# Editing a minibinder against bis(5'-nucleosyl)-tetraphosphatase (symmetrical)

The target was bis(5'-nucleosyl)-tetraphosphatase (symmetrical).

Target sequence: MKTDSIIEYIEKNLSEKRLRHTYGVRDTAVMLAEIYGEDKEKAETAALFHDMLKGRDSETLNAYVREFGLEDKYIDNPNLAHGKIAAILMERDYGITDRDIINAVSYHTTGRAGMSLLEKIIYIADASEPGRNYPGVERLRSEMKTDIDSAVLAALESTIKLVSDEGKFLDDDTVKARDYLLERKTKDD

Starting binder: MKYFFFFRYMDPIEQQIKAWAAYFAEYVANGKTKEEAYEIVEKSDPESKEIILKGFELFLKEEEAKQ

In silico complex, binder last:
């Protein structure tokens, strides 16, 4: 019944636009799970939770950061903090203990080195759900259906370039995620 | 530019508008007209059109600022 509980929560607490995004991510993640042989229920669960705290103000998220003892880099940084906090609330308030599902939510903004298939699915579904609208999105949607690692690598490289060009904070996990995938693509199995 | 441009770390709507503005700037720099660029807005799906139009408007504003 954890799916029913999170649906009730997001229907009540997310704006209409954010709710559409969340359902778009769910549908995209389930489709990718079917393509790549991942557990569809895990993909649905991670997608439904990933943005549960989106739209909360910085002071609300800062209070969670302090309560949970998260690193200072998350203070006044809701775009990085929300997934980390959601992952903790998933276990505390919803009893979800599957580390793969938790990590898919926790790392959905930054990625990490050695992402699981589920983590990659959530990462790329967040960037590619039907409501996303940017010049390269159709190419990403096509590539993710045939080579999810290449799609995820491309999204990570684009993120690193833009964040660096804007002079904004770049989490080491994003660089490590990119480096891990790049190394694997240049090696034999 | 080959990959655009969905970027975690910032507001997604702002990022998408900026990505379209950069796309239009490159499109025109590569020899297309602003009228040809606007045709991309006109041909876009109704659901996409608002963000693409805001990107085009941002591109025009930035071009005028260079005058």
């Amino acid at each position: 019944m954890k799916t029913d509980s999170i649906i009730e929560y997001i229907e009540k607490n997310l704006s209409e636009k954010r709710l559409r995004h969340t359902y778009g991510v769910r549908d995209t993640a389930v489709m990718l799970a079917e393509i790549y042989g991942e557990d569809k229920e895990k993909a649905e669960t991670a997608a439904l939770f990933h943005d549960m705290l989106k739209g909360r103000d910085s002071e609300t998220l800062n209070a969670y950061v302090r309560e949970f003892g998260l690193e200072d880099k998350y203070i006044d940084n809701p775009n990085l903090a929300h997934g980390k906090i959601a992952a903790i609330l998933m276990e505390r308030d919803y009893g979800i203990t599957d580390r793969d599902i938790i990590n898919a939510v926790s790392y959905h903004t930054t990625g990490r080195a050695g992402m699981s298939l589920l983590e990659k699915i959530i990462y790329i579904a967040d960037a590619s759900e039907p409501g996303r609208n940017y010049p390269g999105v159709e190419r990403l949607r096509s590539e993710m259906k045939t080579d999810i690692d290449s799609a995820v690598l491309a999204a990570l490289e684009s993120t690193i370039k833009l964040v660096s060009d804007e002079g904004k904070f770049l989490d080491d996990d994003t660089v490590k995620a990119r480096d891990y995938l790049l190394e694997r693509k240049t090696k034999d199995d | 530019m080959k990959y655009f441009f969905f970027f975690r770390y910032m507001d997604p709507i702002e990022q998408q508008i900026k990505a379209w503005a950069a796309y239009f700037a490159e499109y025109v720099a590569n020899g297309k007209t602003k009228e040809e660029a606007y045709e991309i807005v006109e041909k876009s799906d109704p659901e996409s059109k608002e963000i693409i139009l805001k990107g085009f408007e941002l591109f025009l504003k930035e071009e005028e600022a260079k005058q």

All structures and binding outcomes here were predicted by computer, not measured.

## Step 1: Y9V

The binding outlook for Y9V was likely negative. The binder's loop tyrosine had lain against target residues including L80, T110 and L170, hydrogen bonding to T174 and the D171 backbone. Valine kept a backbone hydrogen bond to target N79 and touched L162 and V163, but was probably too short to fill the site and had no hydroxyl to offer. Y9 stayed.

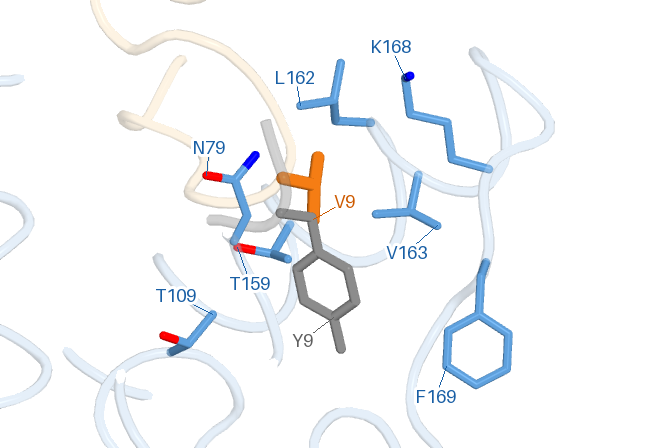
Y9V, with the old side chain in gray, the new one in orange, and target residues including N79, L162 and V163 in blue. The close-ups each come from a single predicted structure, whose polar contacts are dashed; the text counts only contacts that most of the models share.

## Step 2: Y9P

The Y9P variant was predicted to associate less readily than the running best, still the starting design. Its placement was too uncertain to read contacts from. Proline lacks both tyrosine's aromatic ring and a backbone NH, and either could have mattered.

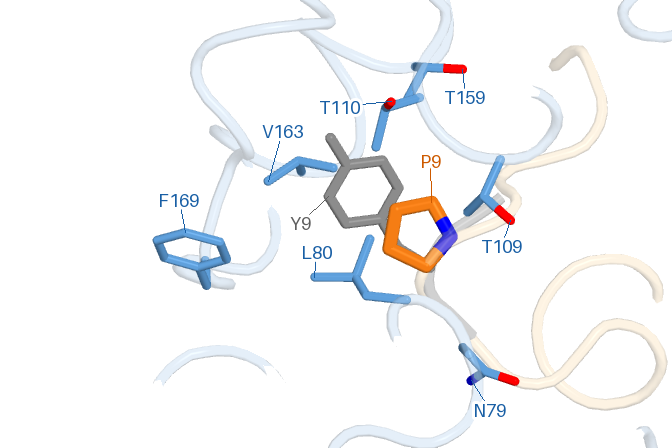
Y9P with target residues including N79, L80 and T110.

## Step 3: Q16D

Q16D was a keeper, predicted to bind better, and became the running best. In the binder's first helix, glutamine had touched target N133 and Y134 and hydrogen bonded to the N133 backbone. Aspartate gave up Y134, kept the N133 interactions and added a salt bridge to target R132. That charge pairing plausibly helped, as may a new backbone hydrogen bond between binder F5 and target P135.

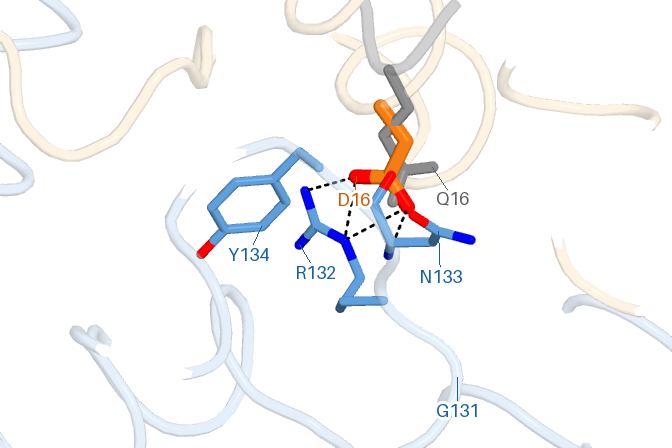
Q16D with target G131, R132, N133 and Y134.

## Step 4: E47D

E47D gave essentially no change in predicted affinity and was not kept. Neither acid made a lasting target contact from this spot in the binder's third helix.

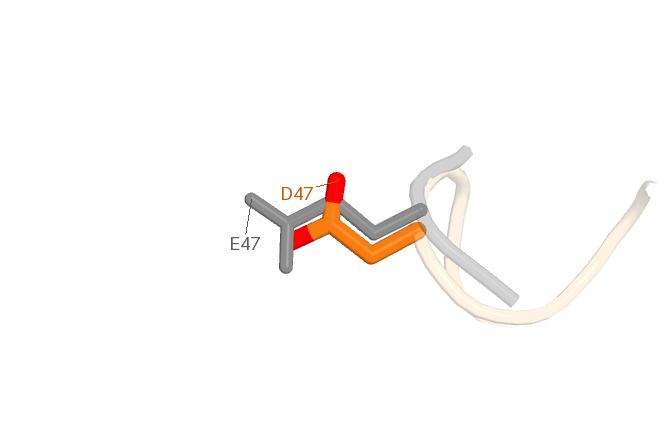
E47D, with no target residue near enough to draw.

## Step 5: F6Q and Q15F

The predicted outlook for F6Q with Q15F was strongly negative, so both were discarded. Binder F6 had nestled against target A127, Y134 and A155, whereas glutamine bonded to the backbone of G167 and F169 in a shifted pose. In the first helix, binder position 15 traded a hydrogen bond to target R132 for contact with Y134 and L162. Losing either the hydrophobic anchor or the polar partner could have hurt, and this step could not separate them.

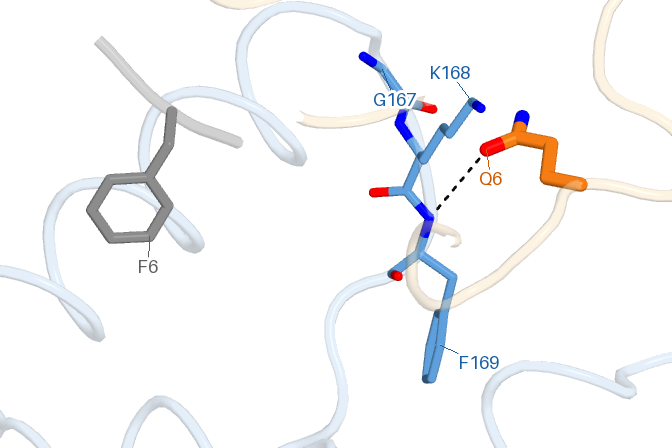
F6Q with target G167, K168 and F169, the old binder overlaid on the new pose.

## Step 6: F5Y

The F5Y variant was expected to associate about as readily as the running best, so F5 stayed. Both loop residues rested on target P135 and made a backbone-to-backbone hydrogen bond with it, apparently leaving the extra hydroxyl little to do.

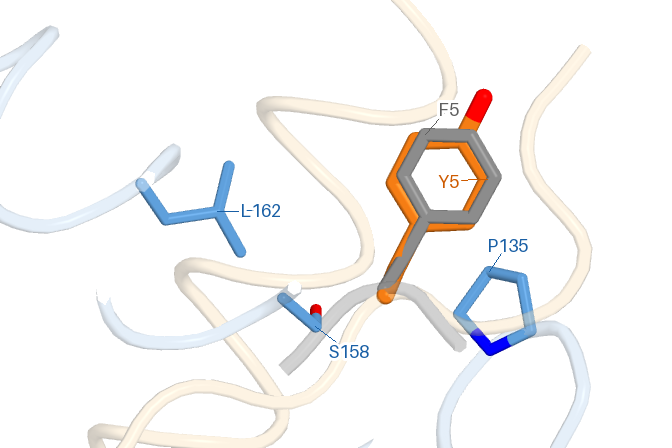
F5Y with target P135, S158 and L162.

## Step 7: Y3E

Y3E was modelled to bind better and joined the running best. Near the binder's N-terminus, tyrosine had simply leaned on target R139. Glutamate preserved that contact and added a salt bridge, probably making better use of the arginine's positive charge.

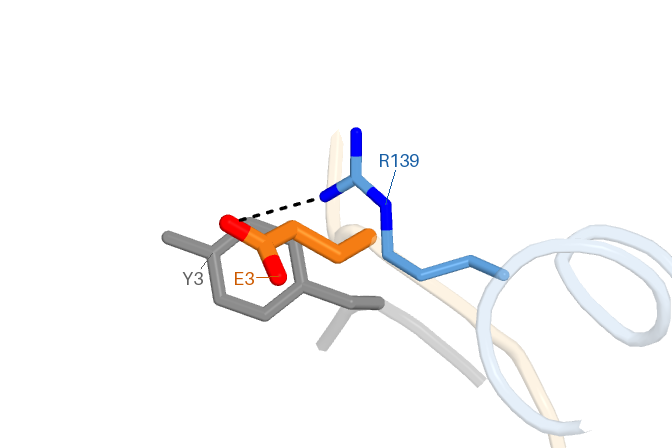
Y3E with target R139.

## Step 8: E3P

E3P brought a loss in predicted affinity, and E3 was retained. Proline's backbone hydrogen bonded to target R139, but the salt bridge and packing there disappeared. With glutamate ahead of both tyrosine and proline, charge looked like the useful feature.

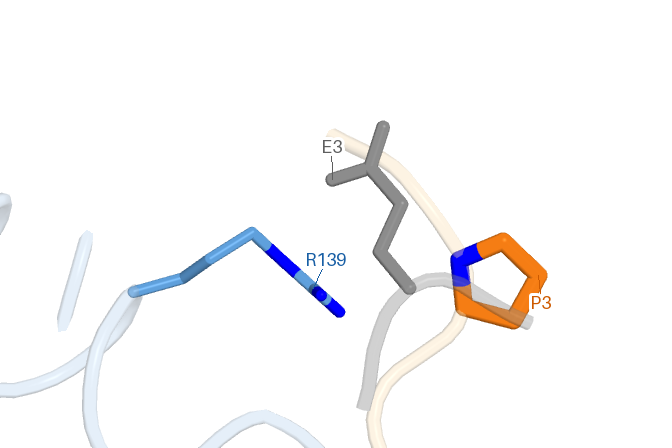
E3P with target R139.

## Step 9: Y23I

For Y23I, the computed outlook was sharply negative, and Y23 stayed. Both side chains reached target P135 from the first helix, so the local contacts did not explain so large a drop. Elsewhere, binder K54 approached the similarly charged target K17, and binder E3 lost its packing against target R139, which may have contributed.

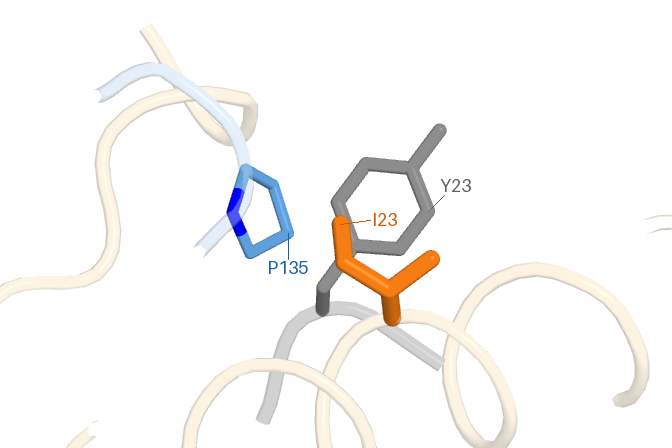
Y23I with target P135.

## Step 10: D16I

The D16I variant was predicted to associate far less readily than the running best and was set aside. Isoleucine touched target Y134 but forfeited the R132 salt bridge and the hydrogen bond to the N133 backbone. Binder F5 also lost its backbone bond to target P135. Taken with Q16D, this suggested a site that rewards hydrogen bonding, especially with a negative charge.

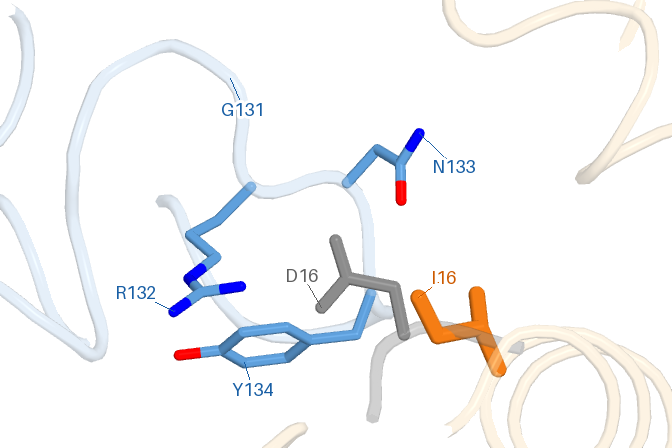
D16I with target G131, R132, N133 and Y134.

## Step 11: P12V

P12V offered no real gain or loss in predicted binding, so P12 remained. At the start of the binder's first helix, both residues sat against target H21 and R132, suggesting that either small nonpolar side chain sufficed.

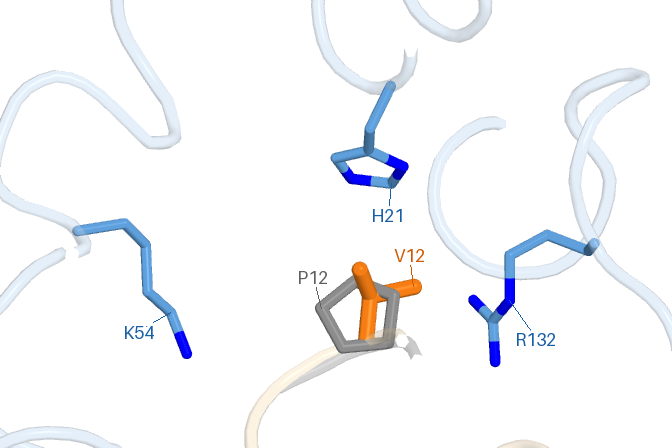
P12V with target H21, K54 and R132.

## Step 12: A19I

A19I caused a large loss in computed affinity and was dropped. This first-helix alanine had only grazed target Y134 and P135. Isoleucine pressed against Y134, while binder F5 lost its hold on target P135 and binder F4 left target A154. The added bulk probably crowded the neighboring loop out of position.

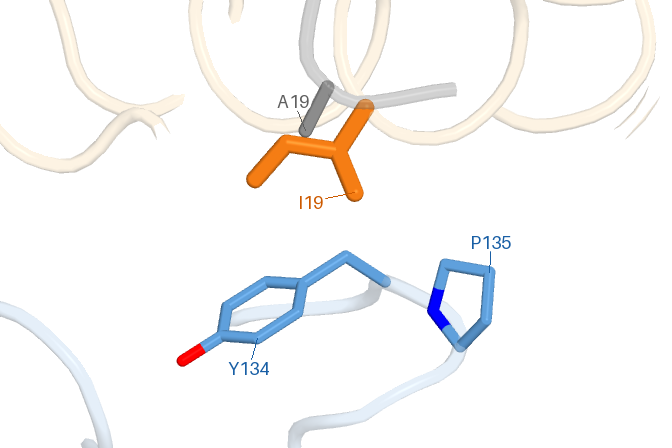
A19I with target Y134 and P135.

## Step 13: F4Y and I13E

The predicted outlook for F4Y with I13E was positive, and both entered the running best. At binder loop position 4, tyrosine kept target G136 and A154, exchanged Y134 and A155 for R139 and L140, and made a backbone hydrogen bond to S158.

In the first helix, binder I13 had merely brushed target K17, whereas glutamate formed a salt bridge with it. Binder D11 also gained a salt bridge to target K54. Better charge matching was a plausible contributor, but neither edit was tested alone.

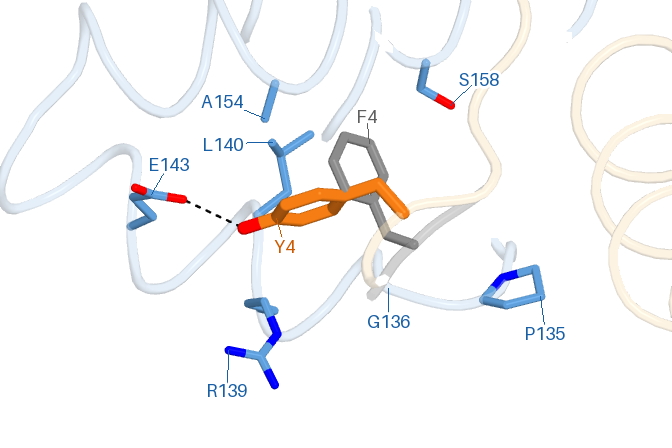
F4Y with target residues including G136, R139, L140, A154 and S158.

## Step 14: F7P

F7P was one to drop, predicted to bind far worse. The binder's loop phenylalanine had covered target L162 and E166, while proline made only glancing contact with T159. The loss likely reflected the missing aromatic surface, perhaps compounded by proline's restricted backbone.

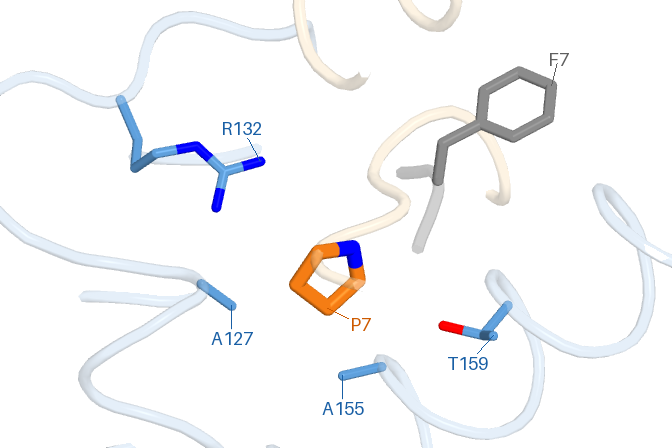
F7P with target A127, R132, A155 and T159, the old binder overlaid on the new pose.

## Step 15: Q15E

Q15E produced a gain in predicted affinity and was carried forward. Glutamine's hydrogen bond to target R132 became a salt bridge, placing another acid beside the arginine already paired with binder D16. This apparently outweighed changes at binder R8, which lost contact with target Y123 and came near the positive charge of R132.

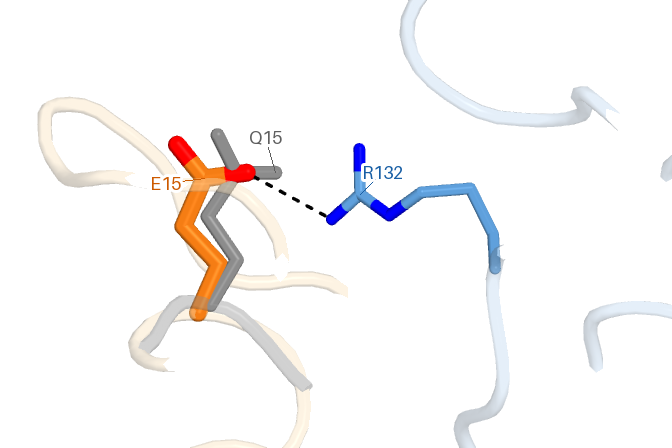
Q15E with target R132.

## Step 16: Y9V

On the updated running best, the computed outlook for Y9V was strongly negative, and Y9 stayed. Valine held only the backbone bond to target N79, losing the packing against L80, T109, T110 and L170 and the hydrogen bonds to D171 and T174. The salt bridges gained elsewhere evidently had not made this anchor dispensable.

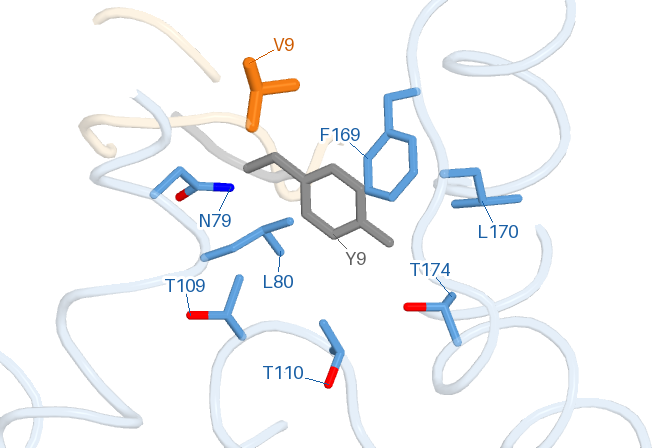
Y9V with target residues including N79, L80, T110, L170 and T174.

## Step 17: W20S

The W20S variant was expected to associate far less readily than the running best and was rejected. From the first helix, tryptophan had covered target Y134 and P135 and hydrogen bonded to N133. Serine retained only the P135 contact, and binder Y4 and F5 lost backbone bonds to the target. The large ring probably both gripped this target loop and helped seat the binder's own.

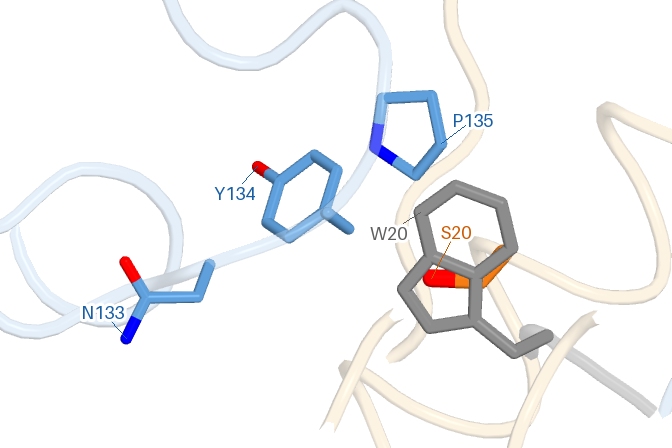
W20S with target N133, Y134 and P135.

## The final design

The overall best came from step 15 and carried Y3E, F4Y, I13E, Q15E and Q16D. It was predicted to bind far better than the start, with a confidently modelled interface.

Final binder: MKEYFFFRYMDPEEEDIKAWAAYFAEYVANGKTKEEAYEIVEKSDPESKEIILKGFELFLKEEEAKQ

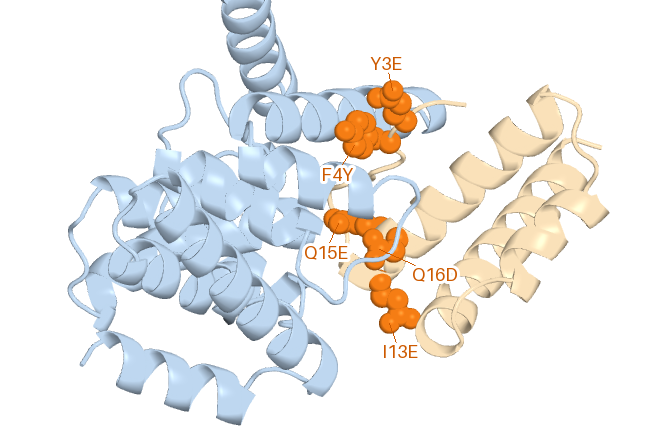
The final complex, with the target in pale blue, the binder in pale orange and side chains changed from the start as orange spheres.

## What this target wants from a binder

The predictions favored aromatic anchors on the binder: Y9 for packing and hydrogen bonding around target L80, L170 and T174, F7 against target L162, and W20 and Y23 over the target's N133 to P135 loop. Binder F6 may belong with them, though it was never edited alone.

They also favored acids facing the target's basic residues, most clearly binder E15 and D16 at target R132. Binder E3 near target R139 was preferred too, although its salt bridge was absent from the final model. Binder Y4 and E13 were supported only as a pair.

The predictions argued against replacing the anchors with smaller side chains, putting proline at binder positions 3, 7 or 9, making position 16 hydrophobic, or adding bulk at A19. The modest swaps tried at binder positions 5, 12 and 47 made little difference.